How does a small helical protein cover an oily surface without stranding the polar side chains scattered through it? That is the problem posed by this site on a phage protein, where helices present leucines, isoleucines and phenylalanines alongside glutamines and charged residues.

The target sequence, which may be one domain of the protein: MEKTIEIDGKQVSFKSTAATPLRYKAQFGRDYFSEILKMEELTKIKKTKNQAETLAKIDFNTFYNIIWVLAKTADKKIPEPLEWLDTFEEFPLFEIIPQIQDLIVASIQGKKK

The starting design, a 74-residue minibinder: SPLEEEARRILKEAIQEIARKVDAFLKRAEAAAGGGGDDDPDVARVRRIWDLADIVLNVLHTAVQRIRRAARQQ

Backbone model:
Amino acid sequence: MEKTIEIDGKQVSFKSTAATPLRYKAQFGRDYFSEILKMEELTKIKKTKNQAETLAKIDFNTFYNIIWVLAKTADKKIPEPLEWLDTFEEFPLFEIIPQIQDLIVASIQGKKK
Amino acid sequence: SPLEEEARRILKEAIQEIARKVDAFLKRAEAAAGGGGDDDPDVARVRRIWDLADIVLNVLHTAVQRIRRAARQQ
């Protein structure tokens, strides 16, 4: 599955393939699916006494890493994560996250479609 | 400082809003589940996580904008 969206006035393509989890591990040293599932901590915010501490445990860098690996899978010329993010003046996670959800779901399904 | 106190208040309100919206979302998801719509439980978990991330990020974005406005008005 491949998708193109606009970020900071630029057209950015995203792709999920069988290589995506391996590329993630090669780049970040952590398992792609395990990193996604760690964000399940978000479901626990209501149940804790210290909601601010629970929210602080969420590693939002995981979102940037997932977005990068999908972009890198679509375009091999994309540079290292921080160098790539430096090419944007604005990188609004709250606008990007909902637009790539289907790609994330597809990566979990193993491309059943 | 007054700005620090205002920022703390805004963040506390944002955390409370996140808790309310997360609770409402999870209750709607429970009510709508039906018990067998999605064949892959890992897909359902990830979709739920992603929807919650959207909720949290939207509330935090609003809180950050409120803090920036307060800083310009002091």
């Amino acid at each position: 599955m491949e998708k193109t969206i606009e970020i900071d006035g630029k057209q950015v393509s995203f792709k999920s393939t069988a290589a995506t989890p391996l590329r993630y591990k090669a780049q970040f040293g952590r398992d792609y699916f395990s990193e996604i599932l760690k964000m399940e901590e978000l479901t626990k915010i209501k149940k804790t006494k210290n909601q601010a501490e629970t929210l602080a445990k969420i590693d939002f860098n995981t979102f940037y890493n997932i977005i990068w690996v999908l972009a890198k899978t679509a375009d091999k010329k994309i540079p290292e994560p921080l160098e790539w993010l430096d090419t944007f003046e604005e990188f609004p996670l709250f606008e990007i996250i909902p637009q790539i959800q289907d790609l994330i779901v597809a990566s979990i399904q193993g491309k059943k479609k | 400082s007054p700005l620090e106190e205002e920022a703390r208040r805004i963040l506390k309100e944002a955390i409370q809003e996140i808790a309310r919206k997360v609770d409402a979302f999870l209750k709607r998801a429970e009510a709508a589940a039906g018990g067998g719509g999605d064949d892959d439980p890992d897909v359902a978990r990830v979709r739920r996580i992603w929807d919650l991330a959207d909720i949290v990020l939207n509330v935090l974005h609003t809180a950050v904008q409120r803090i920036r406005r307060a800083a310009r008005q002091q």

The binder's second helix makes most of the contact, with help from the first. All structures and outcomes here are predictions, with no measured affinities behind them. Each round makes one or more substitutions in the best binder so far, the parent, and is judged against it.

What does glutamine in place of Arg20 do? This first-helix arginine has no lasting contact with the target. The score is essentially unmoved, and the parent stays. Glutamine makes no regular contact either, which probably explains the indifference.

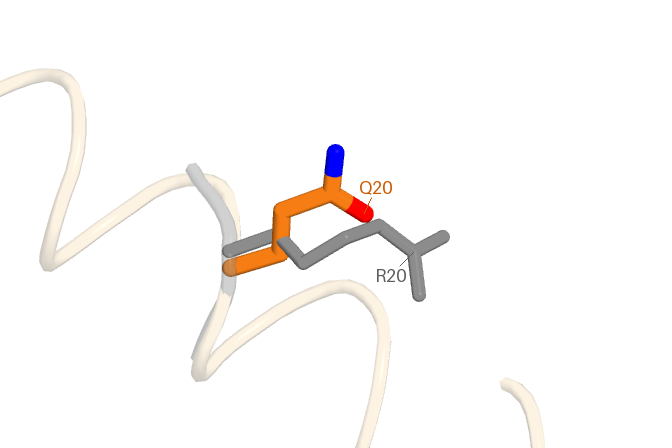
Glutamine in place of binder Arg20, with the old side chain gray and the new one orange; target residues, blue in close-ups, are too distant to appear here. The close-ups each come from a single predicted structure, whose polar contacts are dashed; only those that persist from model to model count as bonds in the text.

How about valine in place of Leu52 and serine in place of Asn58? On the second helix, Leu52 rests against target Leu42 and Thr43, and Asn58 against target Phe94. The calculation strongly favors the pair, and both enter the new parent. Val52 keeps the same partners, while Ser58 only grazes Phe94. Elsewhere, binder Val22 reaches target Thr43, and binder Leu57 reaches target Phe63. Smaller side chains may let the helices settle closer, though neither substitution can be credited alone.

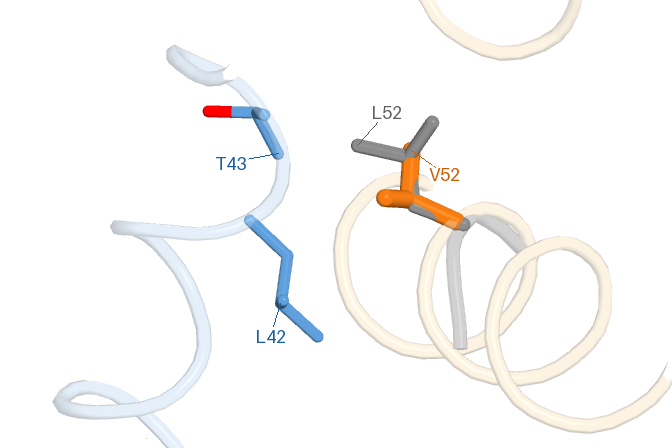
Valine in place of binder Leu52, beside target Leu42 and Thr43.

What follows from tryptophan in place of Ile49 and lysine in place of Asp51? Ile49 sits against target Leu37, Met39 and Glu40, while Asp51 hydrogen-bonds to target Gln101. This design is far inferior by the score. It cannot be placed reliably on the target, leaving no new contacts to read. The bulky ring may not fit, or the reversed charge may be unwelcome.

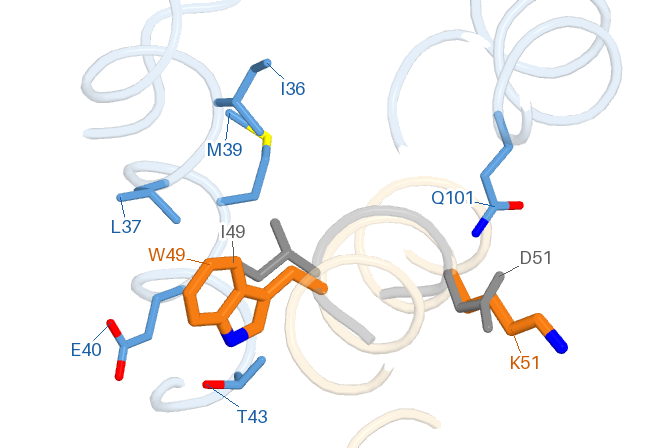
Tryptophan and lysine in place of binder Ile49 and Asp51, with target Leu37, Met39, Glu40 and Gln101.

How does the first helix take tyrosine in place of Ala19 and glutamate in place of Asp23? Ala19 just brushes target Ile45, Lys46 and Gln51, and Asp23 leans on that same lysine. The calculation disfavors the combination. Tyrosine presses against the alanine's neighbors, but Glu23 only skims target Lys47, and binder Val22 loses target Thr43 and Ile45. The ring may gain its contacts at the expense of nearby packing.

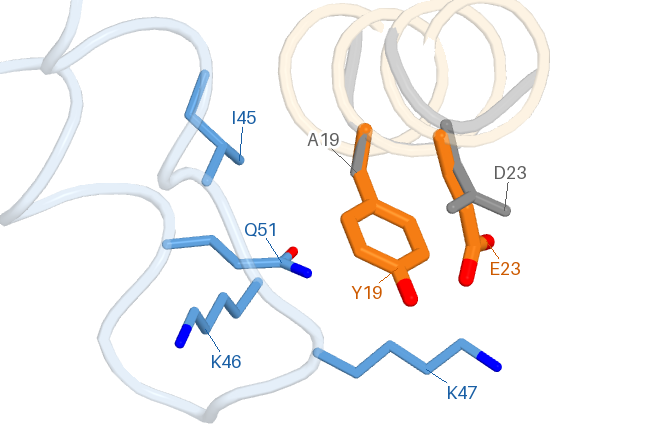
Tyrosine and glutamate in place of binder Ala19 and Asp23, near target Ile45, Lys46, Lys47 and Gln51.

What about leucine in place of Ile15 and lysine in place of Arg47? Ile15 touches target Gln51, Ala52 and Leu55. Arg47 has a backbone hydrogen bond to target Gln101, a salt bridge with Asp102 and contact with Val105. By the score it is a draw, so the parent stands. The new residues keep these contacts except the salt bridge, and binder Val22 leaves target Thr43. Neither lost interaction appears essential.

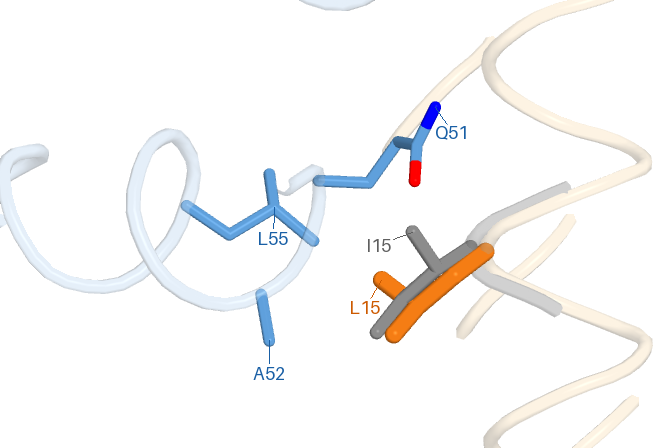
Leucine in place of binder Ile15, against target Gln51, Ala52 and Leu55.

What happens with leucine in place of Asp54 and phenylalanine in place of Leu57? Asp54 lies against target Pro98, and Leu57 nestles among target Phe60, Phe63, Leu93, Phe94 and Ile97. The result is inferior by the score. Both positions retain their partners, but binder Ile15 loses target Leu55, and binder Val22 loses target Thr43. Perhaps the larger ring shifts the binder, although removing the aspartate could also be responsible.

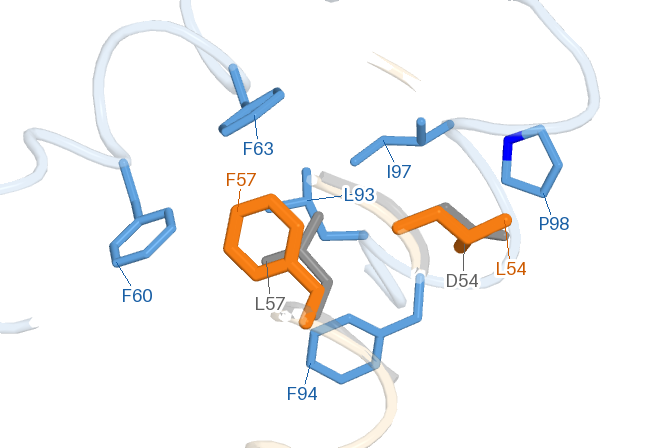
Phenylalanine and leucine in place of binder Leu57 and Asp54, with target Phe60, Phe63, Phe94 and Pro98.

Where do threonine in place of Ile15 and methionine in place of Ile18 lead? In the parent, Ile15 meets target Gln51, Ala52 and Leu55, and Ile18 meets target Ile45. This round is disfavored by the calculation. Thr15 trades target Ala52 for Thr54, and Met18 moves to target Ile58. Binder Val56 also turns from target Leu42 to Ile58, and binder Val22 leaves target Thr43. A more polar residue and a more flexible one may together fit this oily patch less well.

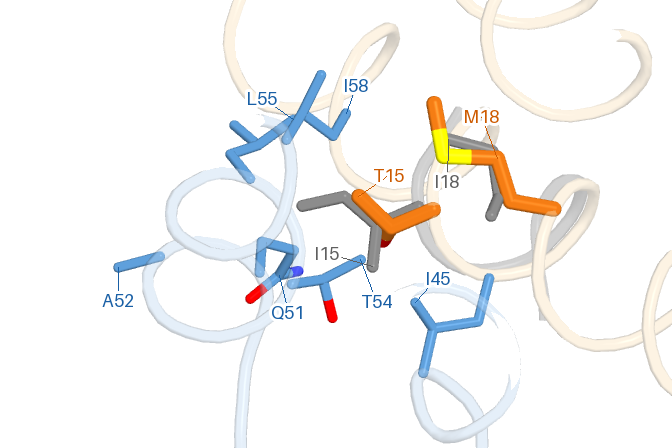
Threonine and methionine in place of binder Ile15 and Ile18, near target Ile45, Gln51, Leu55 and Ile58.

Does leucine in place of Ile49 make a difference? The isoleucine contacts target Leu37, Met39 and Glu40, and the substitution only moves a branch in the side chain. The variant proves inferior by the score. Leucine has the same neighbors, and binder Ile18 gains target Leu55, but binder Val22 and Val52 both lose target Thr43. Since size and oiliness hardly change, shape seems to matter here.

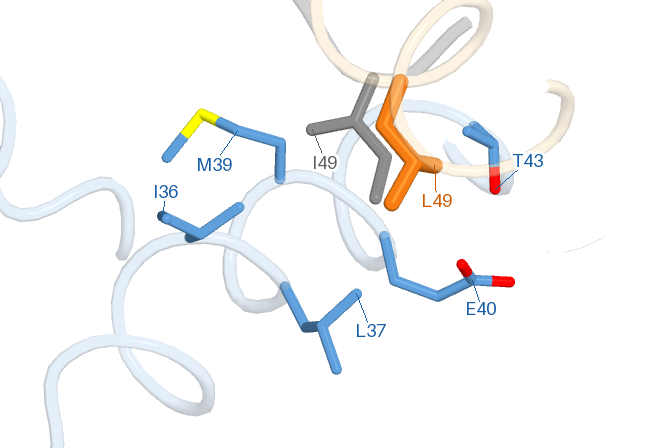
Leucine in place of binder Ile49, among target Ile36, Leu37, Met39, Glu40 and Thr43.

How does histidine in place of Arg47 fare? The arginine engages target Gln101, Asp102 and Val105. The calculation disfavors histidine. It keeps the backbone hydrogen bond and the Val105 contact, adds a hydrogen bond to Gln101, and drops the salt bridge. The lysine variant loses that bridge without penalty, so the contacts do not explain this result.

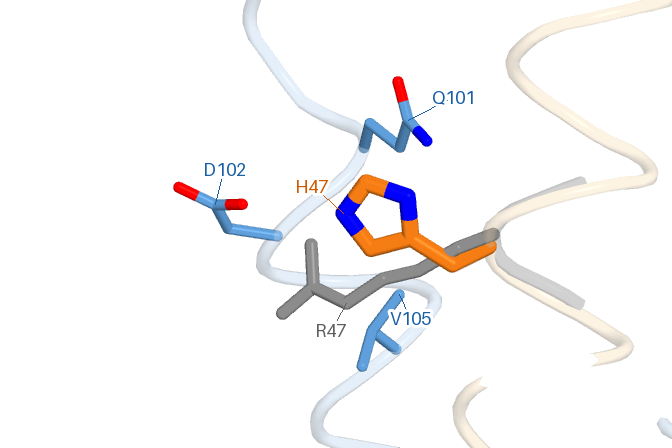
Histidine in place of binder Arg47, with target Gln101, Asp102 and Val105.

What comes of serine in place of Ala19 and valine in place of Asp42? Ala19 lightly touches target Ile45, Lys46 and Gln51, while Asp42 forms a salt bridge with target Lys112. By the score, the pair is inferior to the parent. Ser19 hydrogen-bonds to Gln51, but Val42 merely grazes target Ile108, and binder Asp40 loses its own bridge to Lys112. The lost charge pairing plausibly outweighs the new hydrogen bond, though the substitutions are not tested separately.

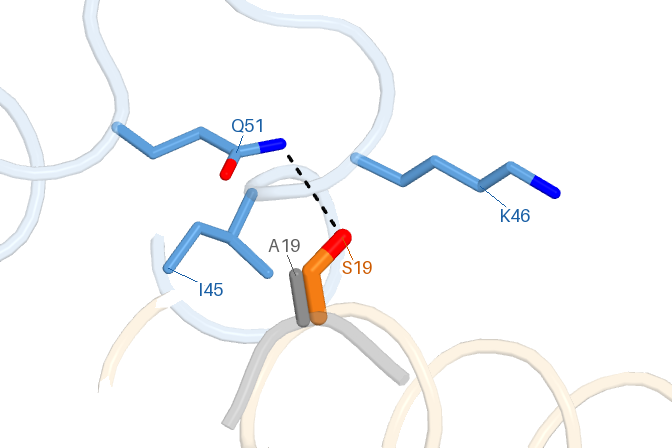
Serine in place of binder Ala19, beside target Ile45, Lys46 and Gln51.

What is the effect of tyrosine in place of Trp50? The tryptophan lies among target Phe63, Ile66, Ile97, Ile100, Gln101 and Ile104, hydrogen-bonding to the backbone of Ile97. The calculation has no clear preference, and the parent is retained. Tyrosine bonds instead to the backbone of target Ile36 and touches Ile36, Met39, Phe63, Gln101 and Ile104, while binder Val22 loses target Thr43. The pocket apparently accepts more than one arrangement.

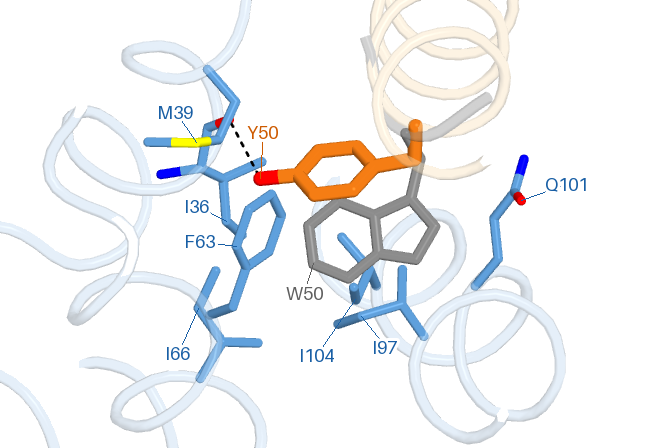
Tyrosine in place of binder Trp50, with target Ile36, Met39, Phe63, Ile97 and Ile104.

And glutamate in place of Asp40, with methionine in place of Ile49? From the binder's loop, Asp40 pairs with target Lys112, while Ile49 rests on target Leu37, Met39 and Glu40. These substitutions are heavily disfavored by the calculation. Methionine keeps the isoleucine's partners, but Glu40 has no stable contact, binder Asp42 also loses its bridge to Lys112, and binder Val22 leaves target Thr43. Broken charge pairs, a floppier side chain at 49, or both could account for the drop.

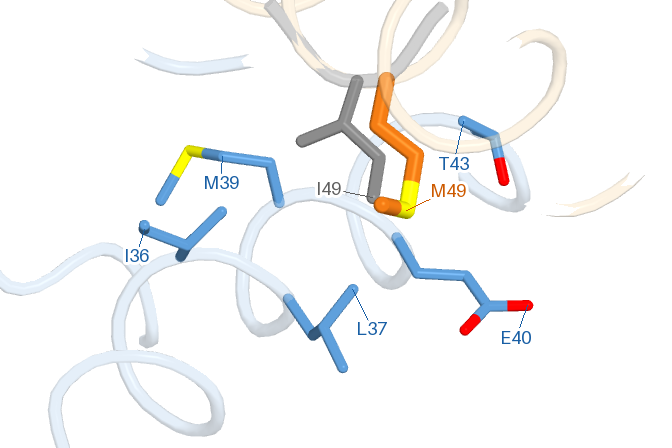
Methionine in place of binder Ile49, near target Leu37, Met39 and Glu40.

What does alanine in place of Leu26 change? This first-helix leucine lies against target Thr43. The design comes out inferior by the score. Alanine makes no persistent contact with the target, suggesting that the leucine's reach is useful, though it might also brace the binder's own fold.

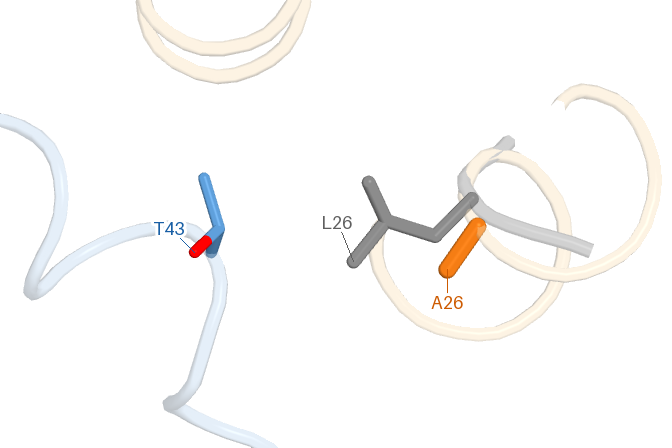
Alanine in place of binder Leu26, with target Thr43.

How do histidine in place of Ile18 and isoleucine in place of Leu57 work out? Ile18 touches target Ile45, and Leu57 occupies the target's hydrophobic cluster around Phe60, Phe63 and Phe94. The calculation strongly disfavors them. No dependable bound arrangement emerges, so any reason is a guess: a polar ring may sit poorly against Ile45, or branching near the backbone may spoil the fit at 57.

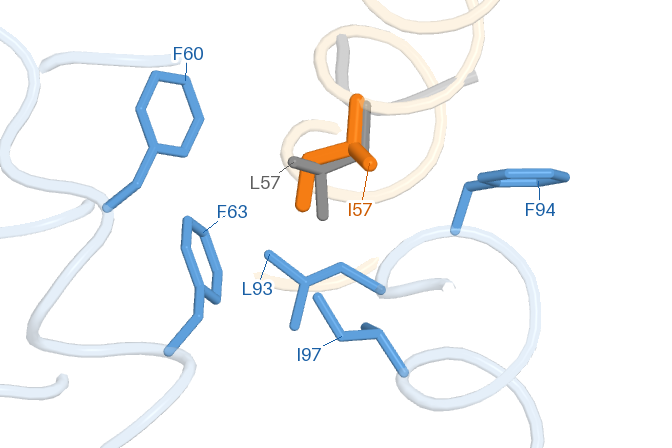
Isoleucine in place of binder Leu57, among target Phe60, Phe63, Leu93, Phe94 and Ile97.

What if tyrosine in place of Ala19 comes with alanine in place of Val46? Ala19 skims target Ile45, Lys46 and Gln51, and Val46 sits on target Ile108. By the score, this design is much inferior. Tyrosine contacts those neighbors of Ala19 plus target Lys47, and Ala46 shifts to target Val105. Binder Val22 loses target Thr43, and binder Asp23 loses target Lys46. Crowding by the ring and thinner packing at 46 may both contribute.

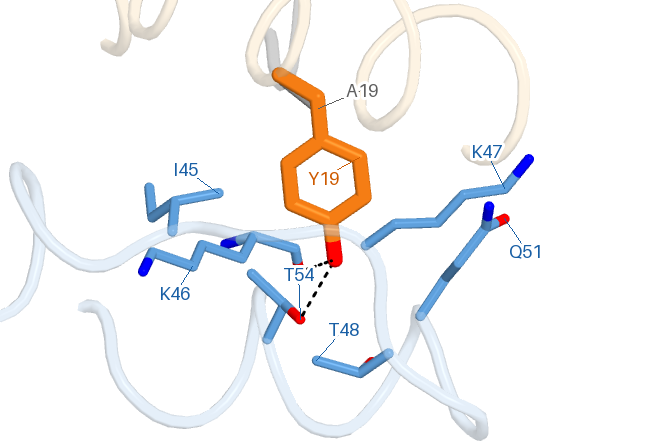
Tyrosine in place of binder Ala19, near target Ile45, Lys46, Lys47 and Gln51.

What results from glycine in place of Leu57? The leucine touches target Phe60, Phe63, Leu93, Phe94 and Ile97. Glycine is disfavored by the calculation by a wide margin. Only a faint contact with Phe94 remains, and binder Val22 parts from target Thr43. Removing the side chain probably leaves an oily hollow unfilled, and glycine also tends to weaken helices.

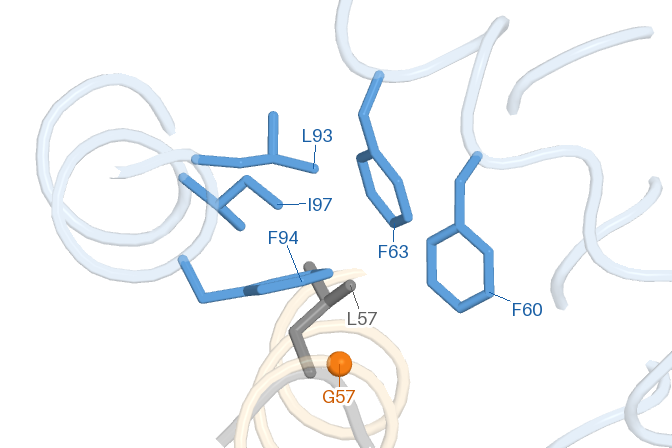
Glycine in place of binder Leu57, facing target Phe60, Phe63, Leu93, Phe94 and Ile97.

How does methionine in place of Arg47 compare? Arginine pairs with target Asp102, lies on Val105 and makes a backbone hydrogen bond to Gln101. The two designs score about level, and the parent remains. Methionine preserves everything but the salt bridge, further evidence that positive charge is dispensable here.

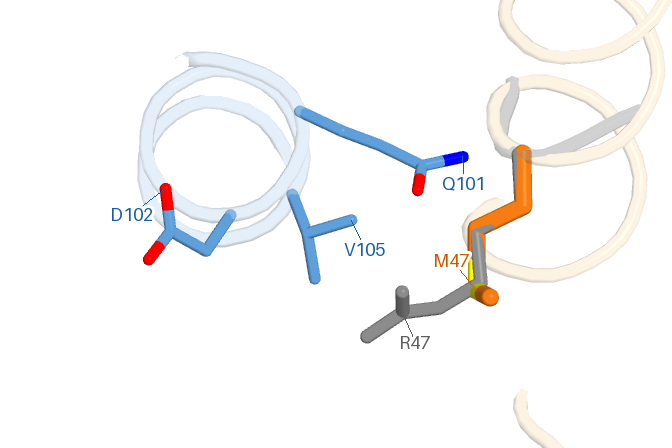
Methionine in place of binder Arg47, beside target Gln101, Asp102 and Val105.

What about glutamate in place of Arg47? This reverses the charge of a residue that contacts target Gln101, Asp102 and Val105. Again the calculation is indifferent, so arginine stays. Glutamate holds only the Val105 contact. The position may be exposed enough for water to soften any repulsion from Asp102.

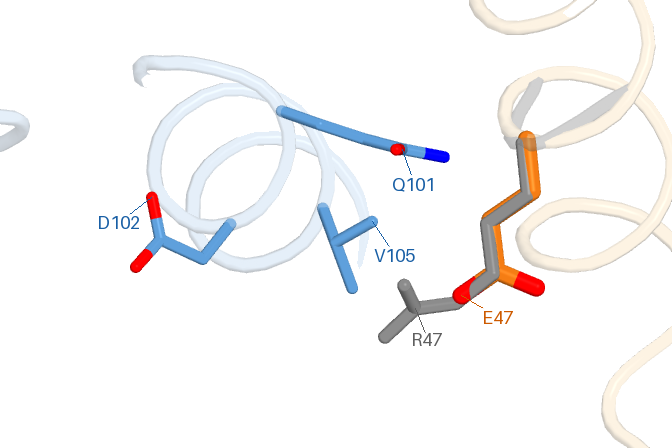
Glutamate in place of binder Arg47, near target Gln101, Asp102 and Val105.

What does leucine in place of Trp50 do? The tryptophan contacts target Phe63, Ile66, Ile97, Ile100, Gln101 and Ile104, with its hydrogen bond to the Ile97 backbone. Leucine is superior by the score, and this design becomes the parent. Leu50 touches just Phe63, Gln101 and Ile104. Binder Asp42 and Val46 now reach target Phe33, although binder Leu57 gives up target Ile97. A smaller hydrophobic side chain may let the start of the second helix lie closer to the target.

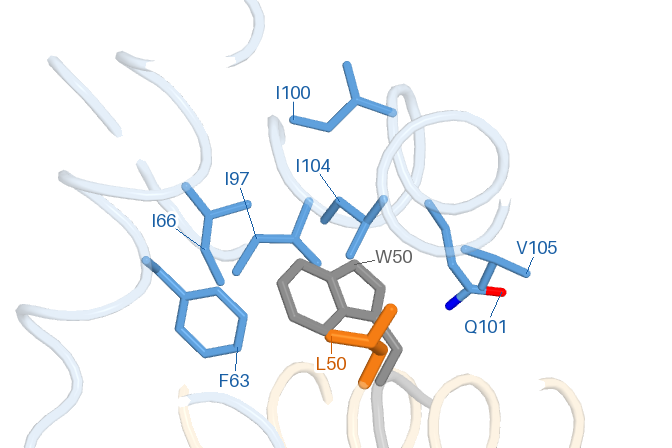
Leucine in place of binder Trp50, among target Phe63, Ile97, Gln101 and Ile104.

That design is the best overall, and the calculation strongly favors it over the start, with a confidently predicted interface. It carries leucine in place of Trp50, valine in place of Leu52 and serine in place of Asn58.

The final sequence: SPLEEEARRILKEAIQEIARKVDAFLKRAEAAAGGGGDDDPDVARVRRILDVADIVLSVLHTAVQRIRRAARQQ

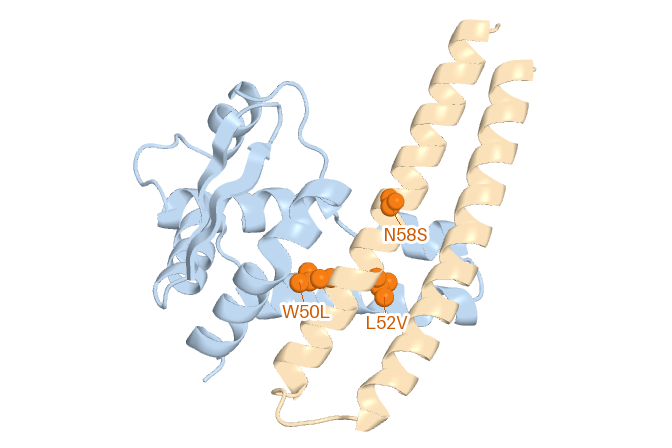
The whole final complex, with the target pale blue, the binder pale orange and the side chains that differ from the start as orange spheres.

For this target, the predictions favor a helix bearing moderately sized hydrophobic side chains of particular shapes. Binder position 57 suits leucine, set among target Phe60, Phe63, Leu93 and Phe94, and losing that side chain is very costly. Position 49 prefers isoleucine even to leucine against target Leu37, Met39 and Glu40. Position 50 does better with leucine than with either aromatic residue, despite their wider reach. Binder Val52 and Ser58 are favored as a pair.

Around that core, the predictions favor keeping binder Leu26 against target Thr43. Less directly, since the evidence comes from paired substitutions, they support hydrophobic residues at binder positions 15, 18 and 46, alanine at 19, and aspartates at 40 and 42 near target Lys112. Position 47 tolerates long side chains whether positive, neutral or negative. The things to avoid are histidine there, glycine at 57 and, more tentatively, bulky rings at 19, 49 or 57 and any substitution that leaves target Lys112 without an acidic partner.